# Nanobody variants against an HTH arsR-type domain-containing protein

Target, an HTH arsR-type domain-containing protein from Candidatus Lokiarchaeota archaeon: MADVPDDYDKFKIIFMNSMILLILNEIFKNETITVSNIGETLDIYPGTILYHLNKLKELNLVRSTKNKAGKKIFLVNIELLKIYNNFFKEPDFSKLLQGI

Starting nanobody, numbered sequentially rather than by an antibody scheme: QVQLVESGGGPVEAGGSLRLSCAASGRTSSISNLAWFRQAPGKEREFLSVLRVSDGRTSIADSVKGRFTMSRDPAKITVYLQMNGLKPEDTAVYYCAASYWYGADLSGGALEVDDWGQGTQVTVSS

Backbone model:
């Protein structure tokens, strides 16, 4: 169990939410994307998207930065996501990770 | 926790070519991107190229586009930097870098480096 996350209970609550899978899929598909664009694509309020993204950032699964054109982009820690996918049965991140 | 070892550097005449290699070992499954940087004396490290491990896509910095090409050995975790048309201003220590952070944008400004190699010296004489 050397790879158990430090905040296991917090991760479990987050990973039981299938919305995280939808949000991460949008991030993987798009080079530049805003919280509003994710919300429009998924028909979900931007505040809800932001809440989940902030939780992912707190867990060091996601970061945001700017490309050389000044557009916001999101980075994902793939190894950490793979570790958590192995501990949680739903939602299943395996298809998302295959595209990586 | 990833070890990166560069090789293939050395002296070369202006107009010549070199191929640098970077072999990764350790927890290589954590690598999302492998990249090449260089640092000339007295200057900051300069991004040159990045390769996304998942699909093999590459991006090359404008300053060396058309002269440098990055590639990967599909049988192992080894990446290469082919350098053609070398100029004295290409003289630098060349570094391999690994990033654990996946991003759809392959621009060098977004690259978050987690591990660096020791570097290999390239010296271009006129």
């Amino acid at each position: 169990m050397a790879d158990v996350p430090d905040d296991y209970d917090k991760f479990k609550i987050i990973f039981m939410n299938s919305m995280i899978l939808l949000i991460l899929n949008e991030i993987f598909k798009n080079e530049t994307i805003t919280v509003s664009n994710i919300g429009e694509t998924l028909d979900i309020y931007p505040g809800t998207i932001l809440y989940h993204l902030n939780k992912l950032k707190e867990l060091n699964l996601v970061r945001s930065t700017k490309n050389k054109a000044g557009k916001k982009i999101f980075l994902v820690n793939i190894e950490l996501l793979k570790i958590y996918n192995n501990f949680f049965k739903e939602p299943d991140f395996s298809k998302l990770l295959q595209g990586i | 926790q990833v070890q990166l070892v560069e090789s293939g550097g050395g002296p070369v005449e202006a107009g010549g070519s070199l191929r640098l290699s970077c072999a990764a070992s350790g927890r290589t499954s954590s690598i999302s991107n492998l990249a090449w940087f260089r640092q000339a004396p007295g200057k900051e490290r300069e991004f040159l190229s990045v390769l996304r491990v998942s699909d093999g896509r590459t991006s090359i910095a404008d300053s060396v586009k058309g002269r440098f090409t990055m590639s990967r050995d599909p049988a192992k975790i080894t990446v290469y930097l082919q350098m053609n048309g070398l100029k004295p201003e290409d003289t630098a220590v060349y570094y391999c870098a690994a990033s654990y952070w996946y991003g759809a944008d392959l621009s060098g400004g977004a690259l978050e480096v987690d591990d660096w190699g020791q570097g290999t010296q390239v010296t271009v004489s006129s």

All structures and binding changes here are computed predictions, not measurements.

## CDR3 and its neighboring loops

Variant Ser54 to Arg (CDR2) with Tyr102 to Arg (CDR3), compared with the starting baseline: a predicted loss in affinity. The binder's Ser54 rests against target Ile100, while Tyr102 contacts target Phe28, Ile78 and Ile100 and makes a main-chain hydrogen bond with Val76. The variant cannot be placed reliably. Two positive charges probably suit this nonpolar patch poorly.

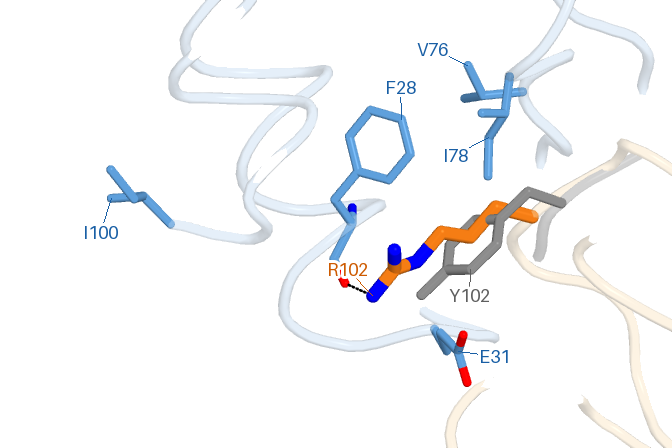
Tyr102 to Arg near target Phe28, Ile78 and Ile100, with the old side chain gray, the new one orange and target residues blue. Only one of the repeated predictions is pictured each time, with dashes for its possible hydrogen bonds; some don't hold up in repeat predictions, and the text doesn't count them.

The modeled complex suggests that Ser29 to Asn (CDR1) with Tyr102 to Lys loosens binding relative to the baseline. Ser29 only grazes target Lys82, and the variant's pose is uncertain. Trading the aromatic ring for another charged side chain is the likelier cause, though the pair is not separated.

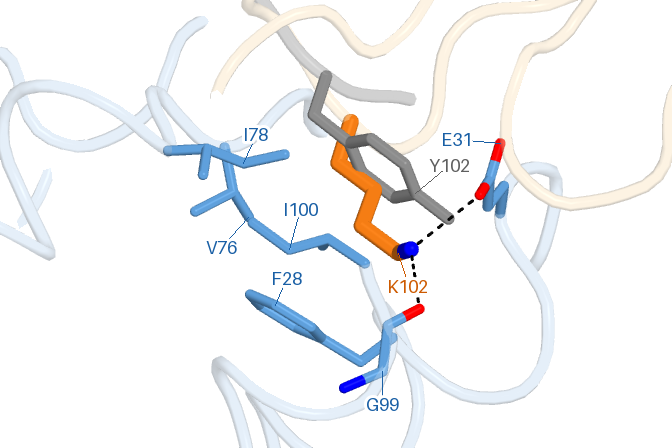
Tyr102 to Lys beside target Phe28, Val76, Ile78 and Ile100.

Tyr100 to Val with Gly109 to Glu, both in CDR3, is a predicted gain for binding. Tyr100 merely skims target Val76, Asn77 and Ile78, whereas Val100 forms a main-chain hydrogen bond with Ile78 and lies against Glu79. The compact side chain may let the backbones approach. Glu109 brushes target Thr65, Lys66 and Lys68, where glycine brushed Lys66, and its charge could complement those lysines. Both mutations enter the baseline.

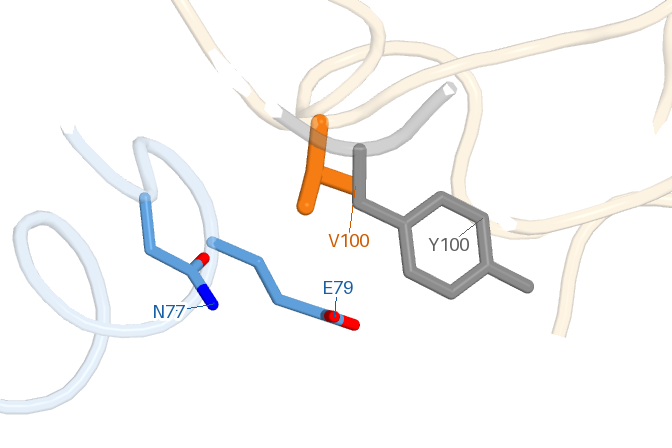
Tyr100 to Val beside target Asn77 and Glu79.

Variant Ser30 to Glu (CDR1) with Ala104 to Leu (CDR3): a predicted loss in affinity against the new baseline. Ser30 sits against target Glu79 and Ala104 against target Glu31, and no dependable pose emerges after the change. Glu30 may be repelled by Glu79, while leucine offers nothing polar to Glu31.

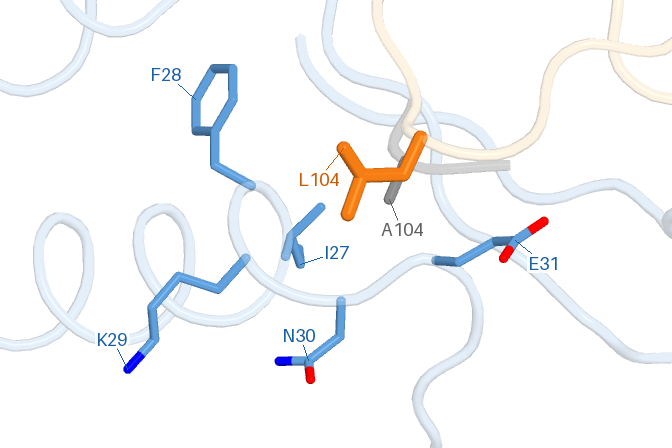
Ala104 to Leu near target Phe28, Lys29, Asn30 and Glu31.

## CDR1 and the helix around target Glu79

Modeling suggests that Ser30 to Pro with Ala104 to Gly tightens binding greatly over the baseline. Pro30 extends serine's contact with target Glu79 to Ile78 and Lys82, plausibly by setting a rigid ring against the helix. Gly104 gives up alanine's packing and only skims target Glu31, Ile73 and Leu75.

The surrounding bonds also rearrange. The binder's Arg52 gains a salt bridge to Glu31, and Arg27 loses its bridge to Glu79. Ser29 moves its hydrogen bond from Lys82 to Glu79, and Asp105 moves its own from target Asn67 to the Lys68 backbone. Neither mutation can be credited alone, and both carry forward.

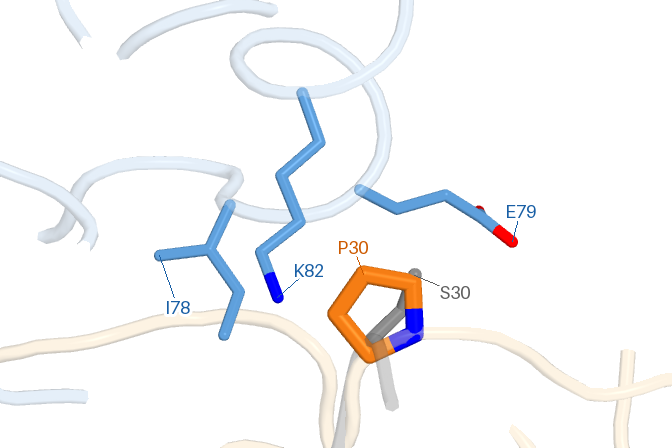
Ser30 to Pro beside target Ile78, Glu79 and Lys82.

Ser29 to Asn with Val100 to Ile is a predicted loss for binding. Asn29 drops serine's hydrogen bond to target Glu79 and finds no lasting partner. The binder's Ile100 loses valine's main-chain bond to Ile78 and just grazes Val76 through Ile78, while Pro30 leaves Ile78 and Lys82. Even modest extra bulk may hold the loops off this helix.

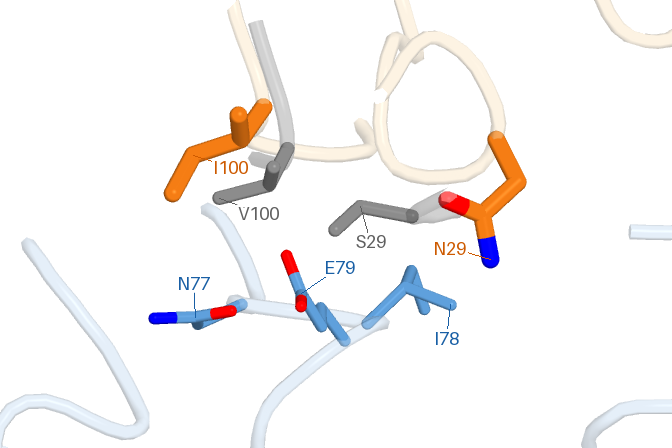
Val100 to Ile and Ser29 to Asn near target Asn77, Ile78 and Glu79.

Variant Ser29 to Tyr with Ser32 to Gln, both in CDR1: lower predicted affinity than the baseline. Tyr29 leans on target Glu79 without serine's hydrogen bond, and Gln32 presses against Ile78, which Ser32 hardly reached. Elsewhere, Ser54 leaves target Ile100 and Asp105 loses its bond to Lys68. The added packing apparently fails to repay these losses.

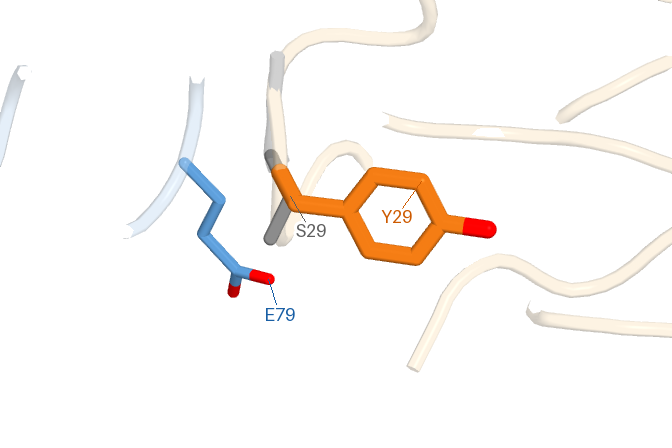
Ser29 to Tyr beside target Glu79.

The model suggests that Pro30 to Asn with Tyr102 to Trp weakens binding versus the baseline. Of proline's partners, the binder's Asn30 keeps only Glu79, and Ser29 shifts its hydrogen bond from Glu79 back to Lys82. Trp102 retains tyrosine's contacts and adds target Ile27 and Glu31. The patch appears to have room for a larger ring, so the cost may lie in CDR1.

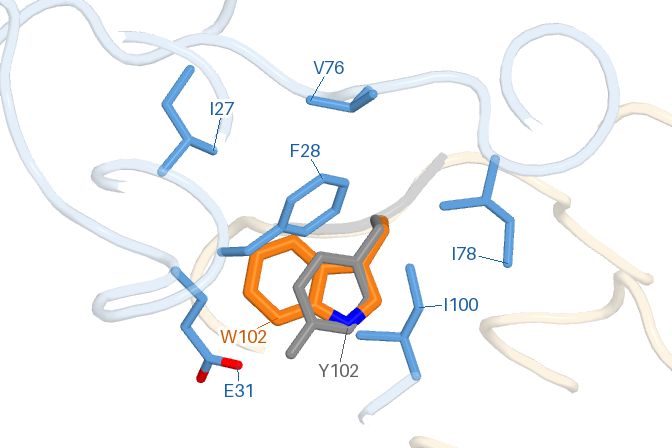
Tyr102 to Trp among target Ile27, Phe28, Glu31, Ile78 and Ile100.

Pro30 to Ala, with Asp105 to Thr and Glu109 to Asp in CDR3, is a large predicted loss for binding. In the baseline, Pro30 lies along the target helix, Asp105 contacts Asn67 and bonds to the Lys68 backbone, and Glu109 has no persistent partner. The variant's placement is unreliable. Losing the proline ring and the Asp105 carboxylate could weaken two separate anchors.

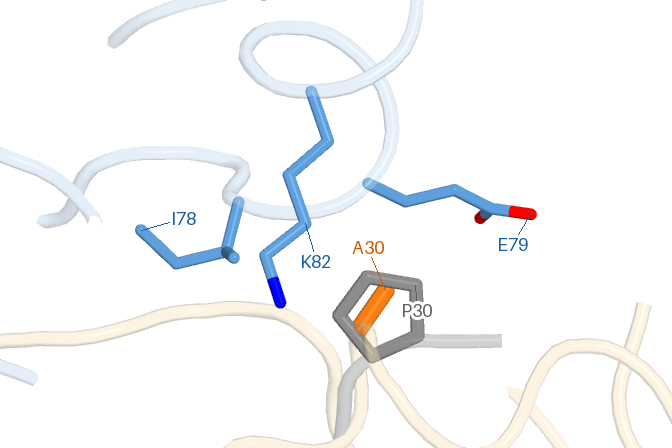
Pro30 to Ala near target Ile78, Glu79 and Lys82.

## The target loops at Glu31 and Lys68

Variant Ile31 to Val (CDR1) with Gly104 to His: a large predicted loss in affinity. Val31 loses isoleucine's faint contact with target Ile78. His104 reaches further than glycine, hydrogen-bonding to the target's Phe28 backbone and contacting Phe28, Asn30 and Glu31. However, the binder's Arg52 and Arg57 both lose salt bridges to Glu31, and Pro30 leaves Ile78. Histidine, usually neutral, may displace those charges without replacing them.

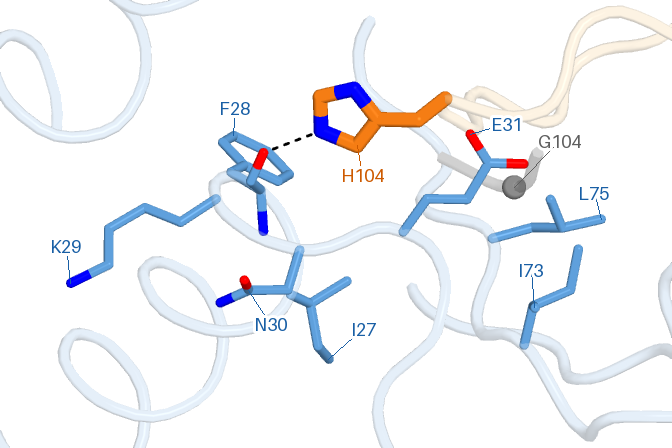
Gly104 to His near target Phe28, Lys29, Asn30 and Glu31.

The computed complex suggests that Ser107 to Gly with Glu109 to Arg, both in CDR3, loosens binding sharply versus the baseline. Ser107 only brushes target Lys68 and Glu109 holds no stable contact, so direct contacts do not explain why the pose becomes uncertain. Repulsion from target Lys66 and Lys68, or a floppier loop, could be responsible.

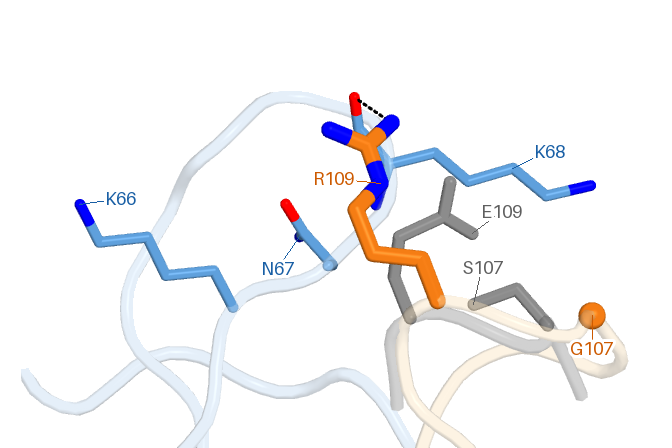
Glu109 to Arg and Ser107 to Gly near target Lys66, Asn67 and Lys68.

Ser32 to Asn with Arg52 to Ile (CDR2) is a large predicted loss for binding. Ser32 has little contact with target Ile78, but Arg52 forms a salt bridge with Glu31 that isoleucine cannot make. No trustworthy pose results, plausibly because that acid loses a positive partner and gains no substitute.

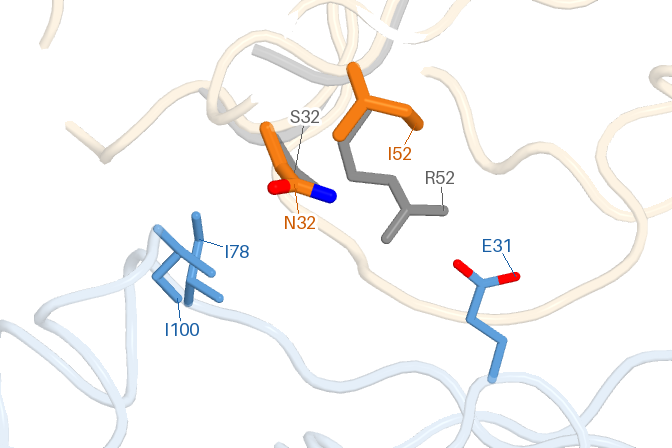
Arg52 to Ile and Ser32 to Asn, laid onto the baseline pose, near target Glu31, Ile78 and Ile100.

Variant Tyr102 to Phe, Gly103 to Ser and Gly104 to Asn, all in CDR3: much lower predicted affinity. Phe102 preserves tyrosine's contacts, and Ser103 skims target Ile73 through Leu75, where glycine skimmed Leu75. Asn104 bonds to the target's Phe28 backbone and meets Glu31, but both arginine bridges to Glu31 disappear, as they do with histidine.

Asp105 also loses its bond to Lys68. New packing of Asp105 against target Ile73 and Glu109 against Asn67 seems too little to compensate.

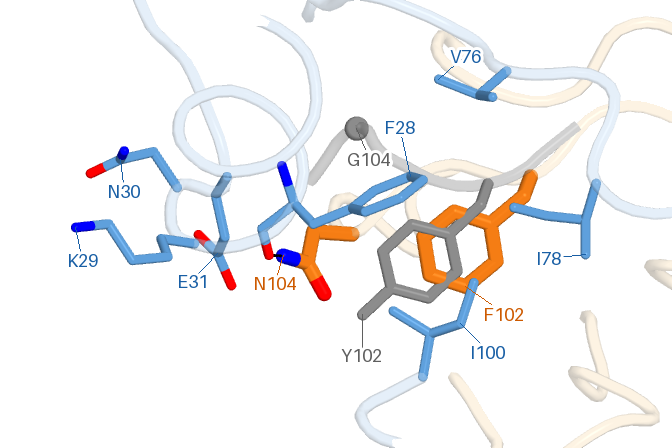
Tyr102 to Phe and Gly104 to Asn near target Phe28, Glu31, Ile78 and Ile100.

## CDR3 along the target's strands

Modeling suggests that Trp101 to Met with Tyr102 to Phe, both in CDR3, greatly weakens binding versus the baseline. Trp101 spans target Val62, Arg63, Leu75, Val76 and Asn77, and the variant has no convincing pose. Since Phe102 keeps tyrosine's contacts in the previous variant, suspicion falls on methionine, which lacks the broad, flat indole surface.

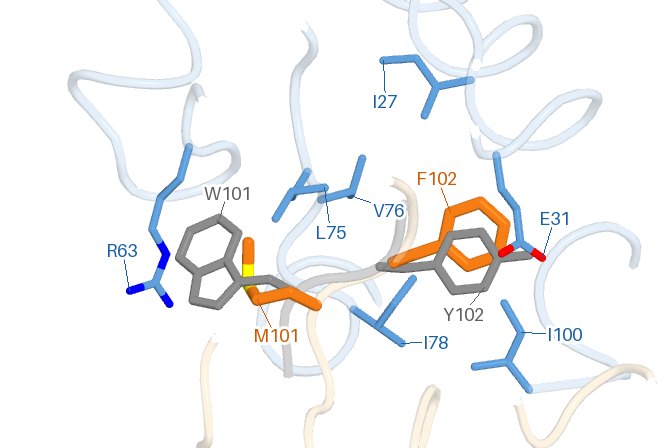
Tyr102 to Phe and Trp101 to Met near target Arg63, Leu75, Val76, Ile78 and Ile100.

Gly104 to Ser with Glu112 to Asp (CDR3) is a large predicted loss for binding. Gly104 makes only light contacts, while Glu112 forms a salt bridge with target Arg63. The variant cannot be docked with confidence. Aspartate may fall short of Arg63, or serine may disturb the loop near Glu31.

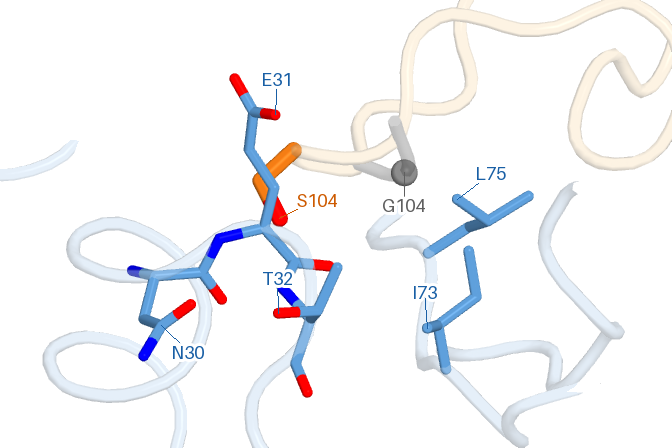
Gly104 to Ser, laid onto the baseline pose, near target Asn30, Glu31, Ile73 and Leu75.

Variant Gly103 to Ile with Ala110 to Pro, both in CDR3: a steep predicted drop in affinity. Both original residues just graze target Leu75, and the new pose is unreliable. The contacts explain little, though a branched side chain and a proline could each restrict the loop's shape.

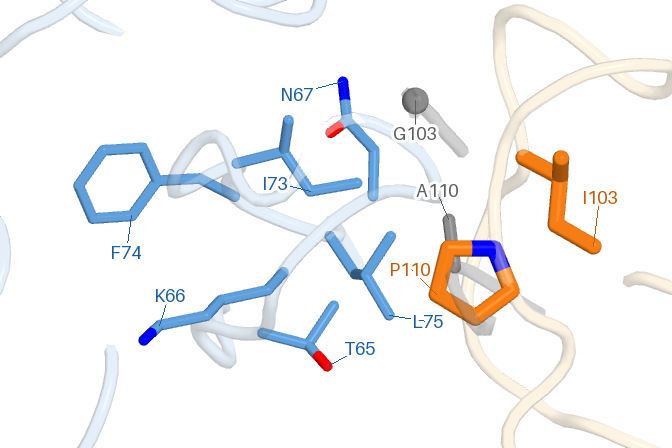
Ala110 to Pro and Gly103 to Ile near target Thr65, Ile73, Phe74 and Leu75.

The model suggests that Arg57 to Tyr (CDR2), Trp101 to Tyr and Tyr102 to Asp together loosen binding far below the baseline. They remove a salt bridge to target Glu31, shrink the ring lying across the strands and put an acid at the nonpolar Phe28 patch. Any of these could account for the lack of a credible pose.

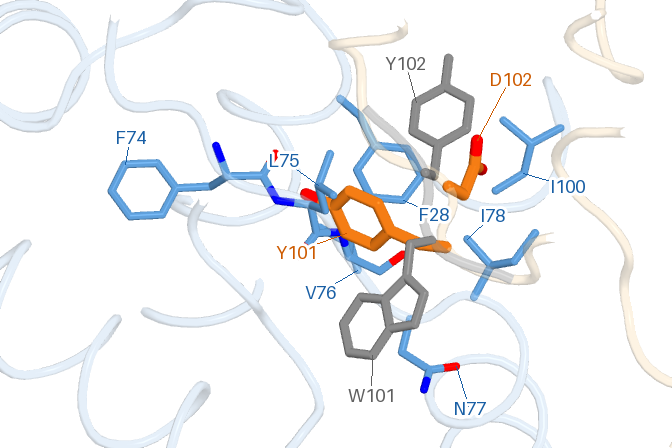
Tyr102 to Asp and Trp101 to Tyr, laid onto the baseline pose, near target Phe28, Leu75, Val76, Ile78 and Ile100.

Pro30 to Ser, Gly104 to Arg and Glu112 to Phe together are a predicted gain for binding. Ser30 keeps only the contact with target Glu79, but Arg27 regains its salt bridge there and Ser29 moves its hydrogen bond to Lys82. Phe112 trades the Arg63 salt bridge for packing against target Arg63, Thr65 and Leu75, and Trp101 extends to Leu61.

Arg104 lies along target Phe28, Lys29, Asn30 and Glu31, far more surface than glycine covers. Arg52 and Arg57 again lose their bridges to Glu31, so these are dispensable in this combination. Arg104 may supply the nearby positive charge that histidine and asparagine lack, although it shows no salt bridge itself. The three mutations share the credit and are all kept.

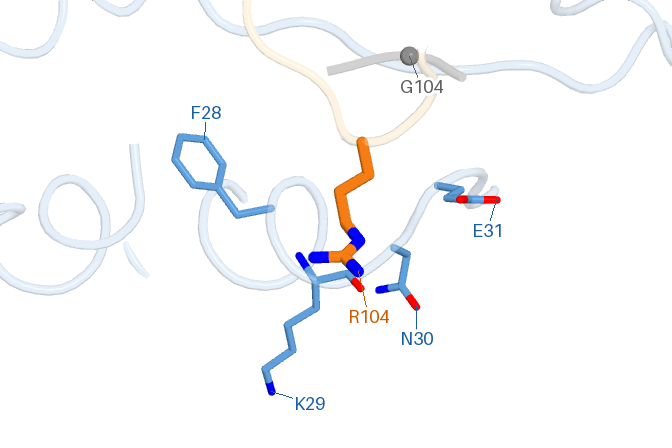
Gly104 to Arg, with the old binder laid onto the new pose, beside target Phe28, Lys29, Asn30 and Glu31.

## The resulting interface

This last variant is the best overall, carrying Tyr100 to Val, Ala104 to Arg, Gly109 to Glu and Glu112 to Phe relative to the start. Its predicted binding is far better than the starting design's, with moderate confidence in the interface.

Final sequence: QVQLVESGGGPVEAGGSLRLSCAASGRTSSISNLAWFRQAPGKEREFLSVLRVSDGRTSIADSVKGRFTMSRDPAKITVYLQMNGLKPEDTAVYYCAASVWYGRDLSGEALFVDDWGQGTQVTVSS

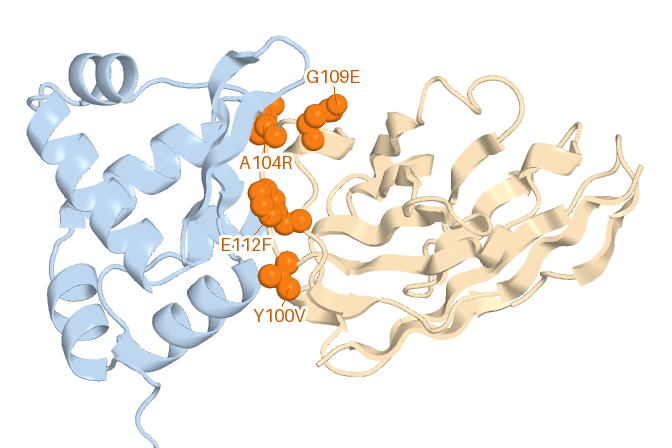
The whole final complex, with the target pale blue, the binder pale orange and side chains that differ from the start as orange spheres.

The predictions favor an interface carried by CDR3: compact Val100 and aromatic Tyr102 bond to the target backbone at Ile78 and Val76, Tyr102 covers the Phe28, Ile78 and Ile100 patch, and broad Trp101 lies across the strands. Around this core they favor Arg104 near target Glu31, Phe112 over Arg63, Thr65 and Leu75, and acidic Asp105 and Glu109 by the Asn67 and Lys68 loop. In CDR1, they favor Ser29 and serine or proline at 30 against the Glu79 helix, which Arg27 can also engage.

Although every mutation is tested in combination, the predictions argue against a charge at binder position 102, a smaller side chain at 101, more bulk at 29, 100 or 103, and a positive charge at 109. They also disfavor stripping target Glu31 of its arginine partners without putting another positive charge nearby.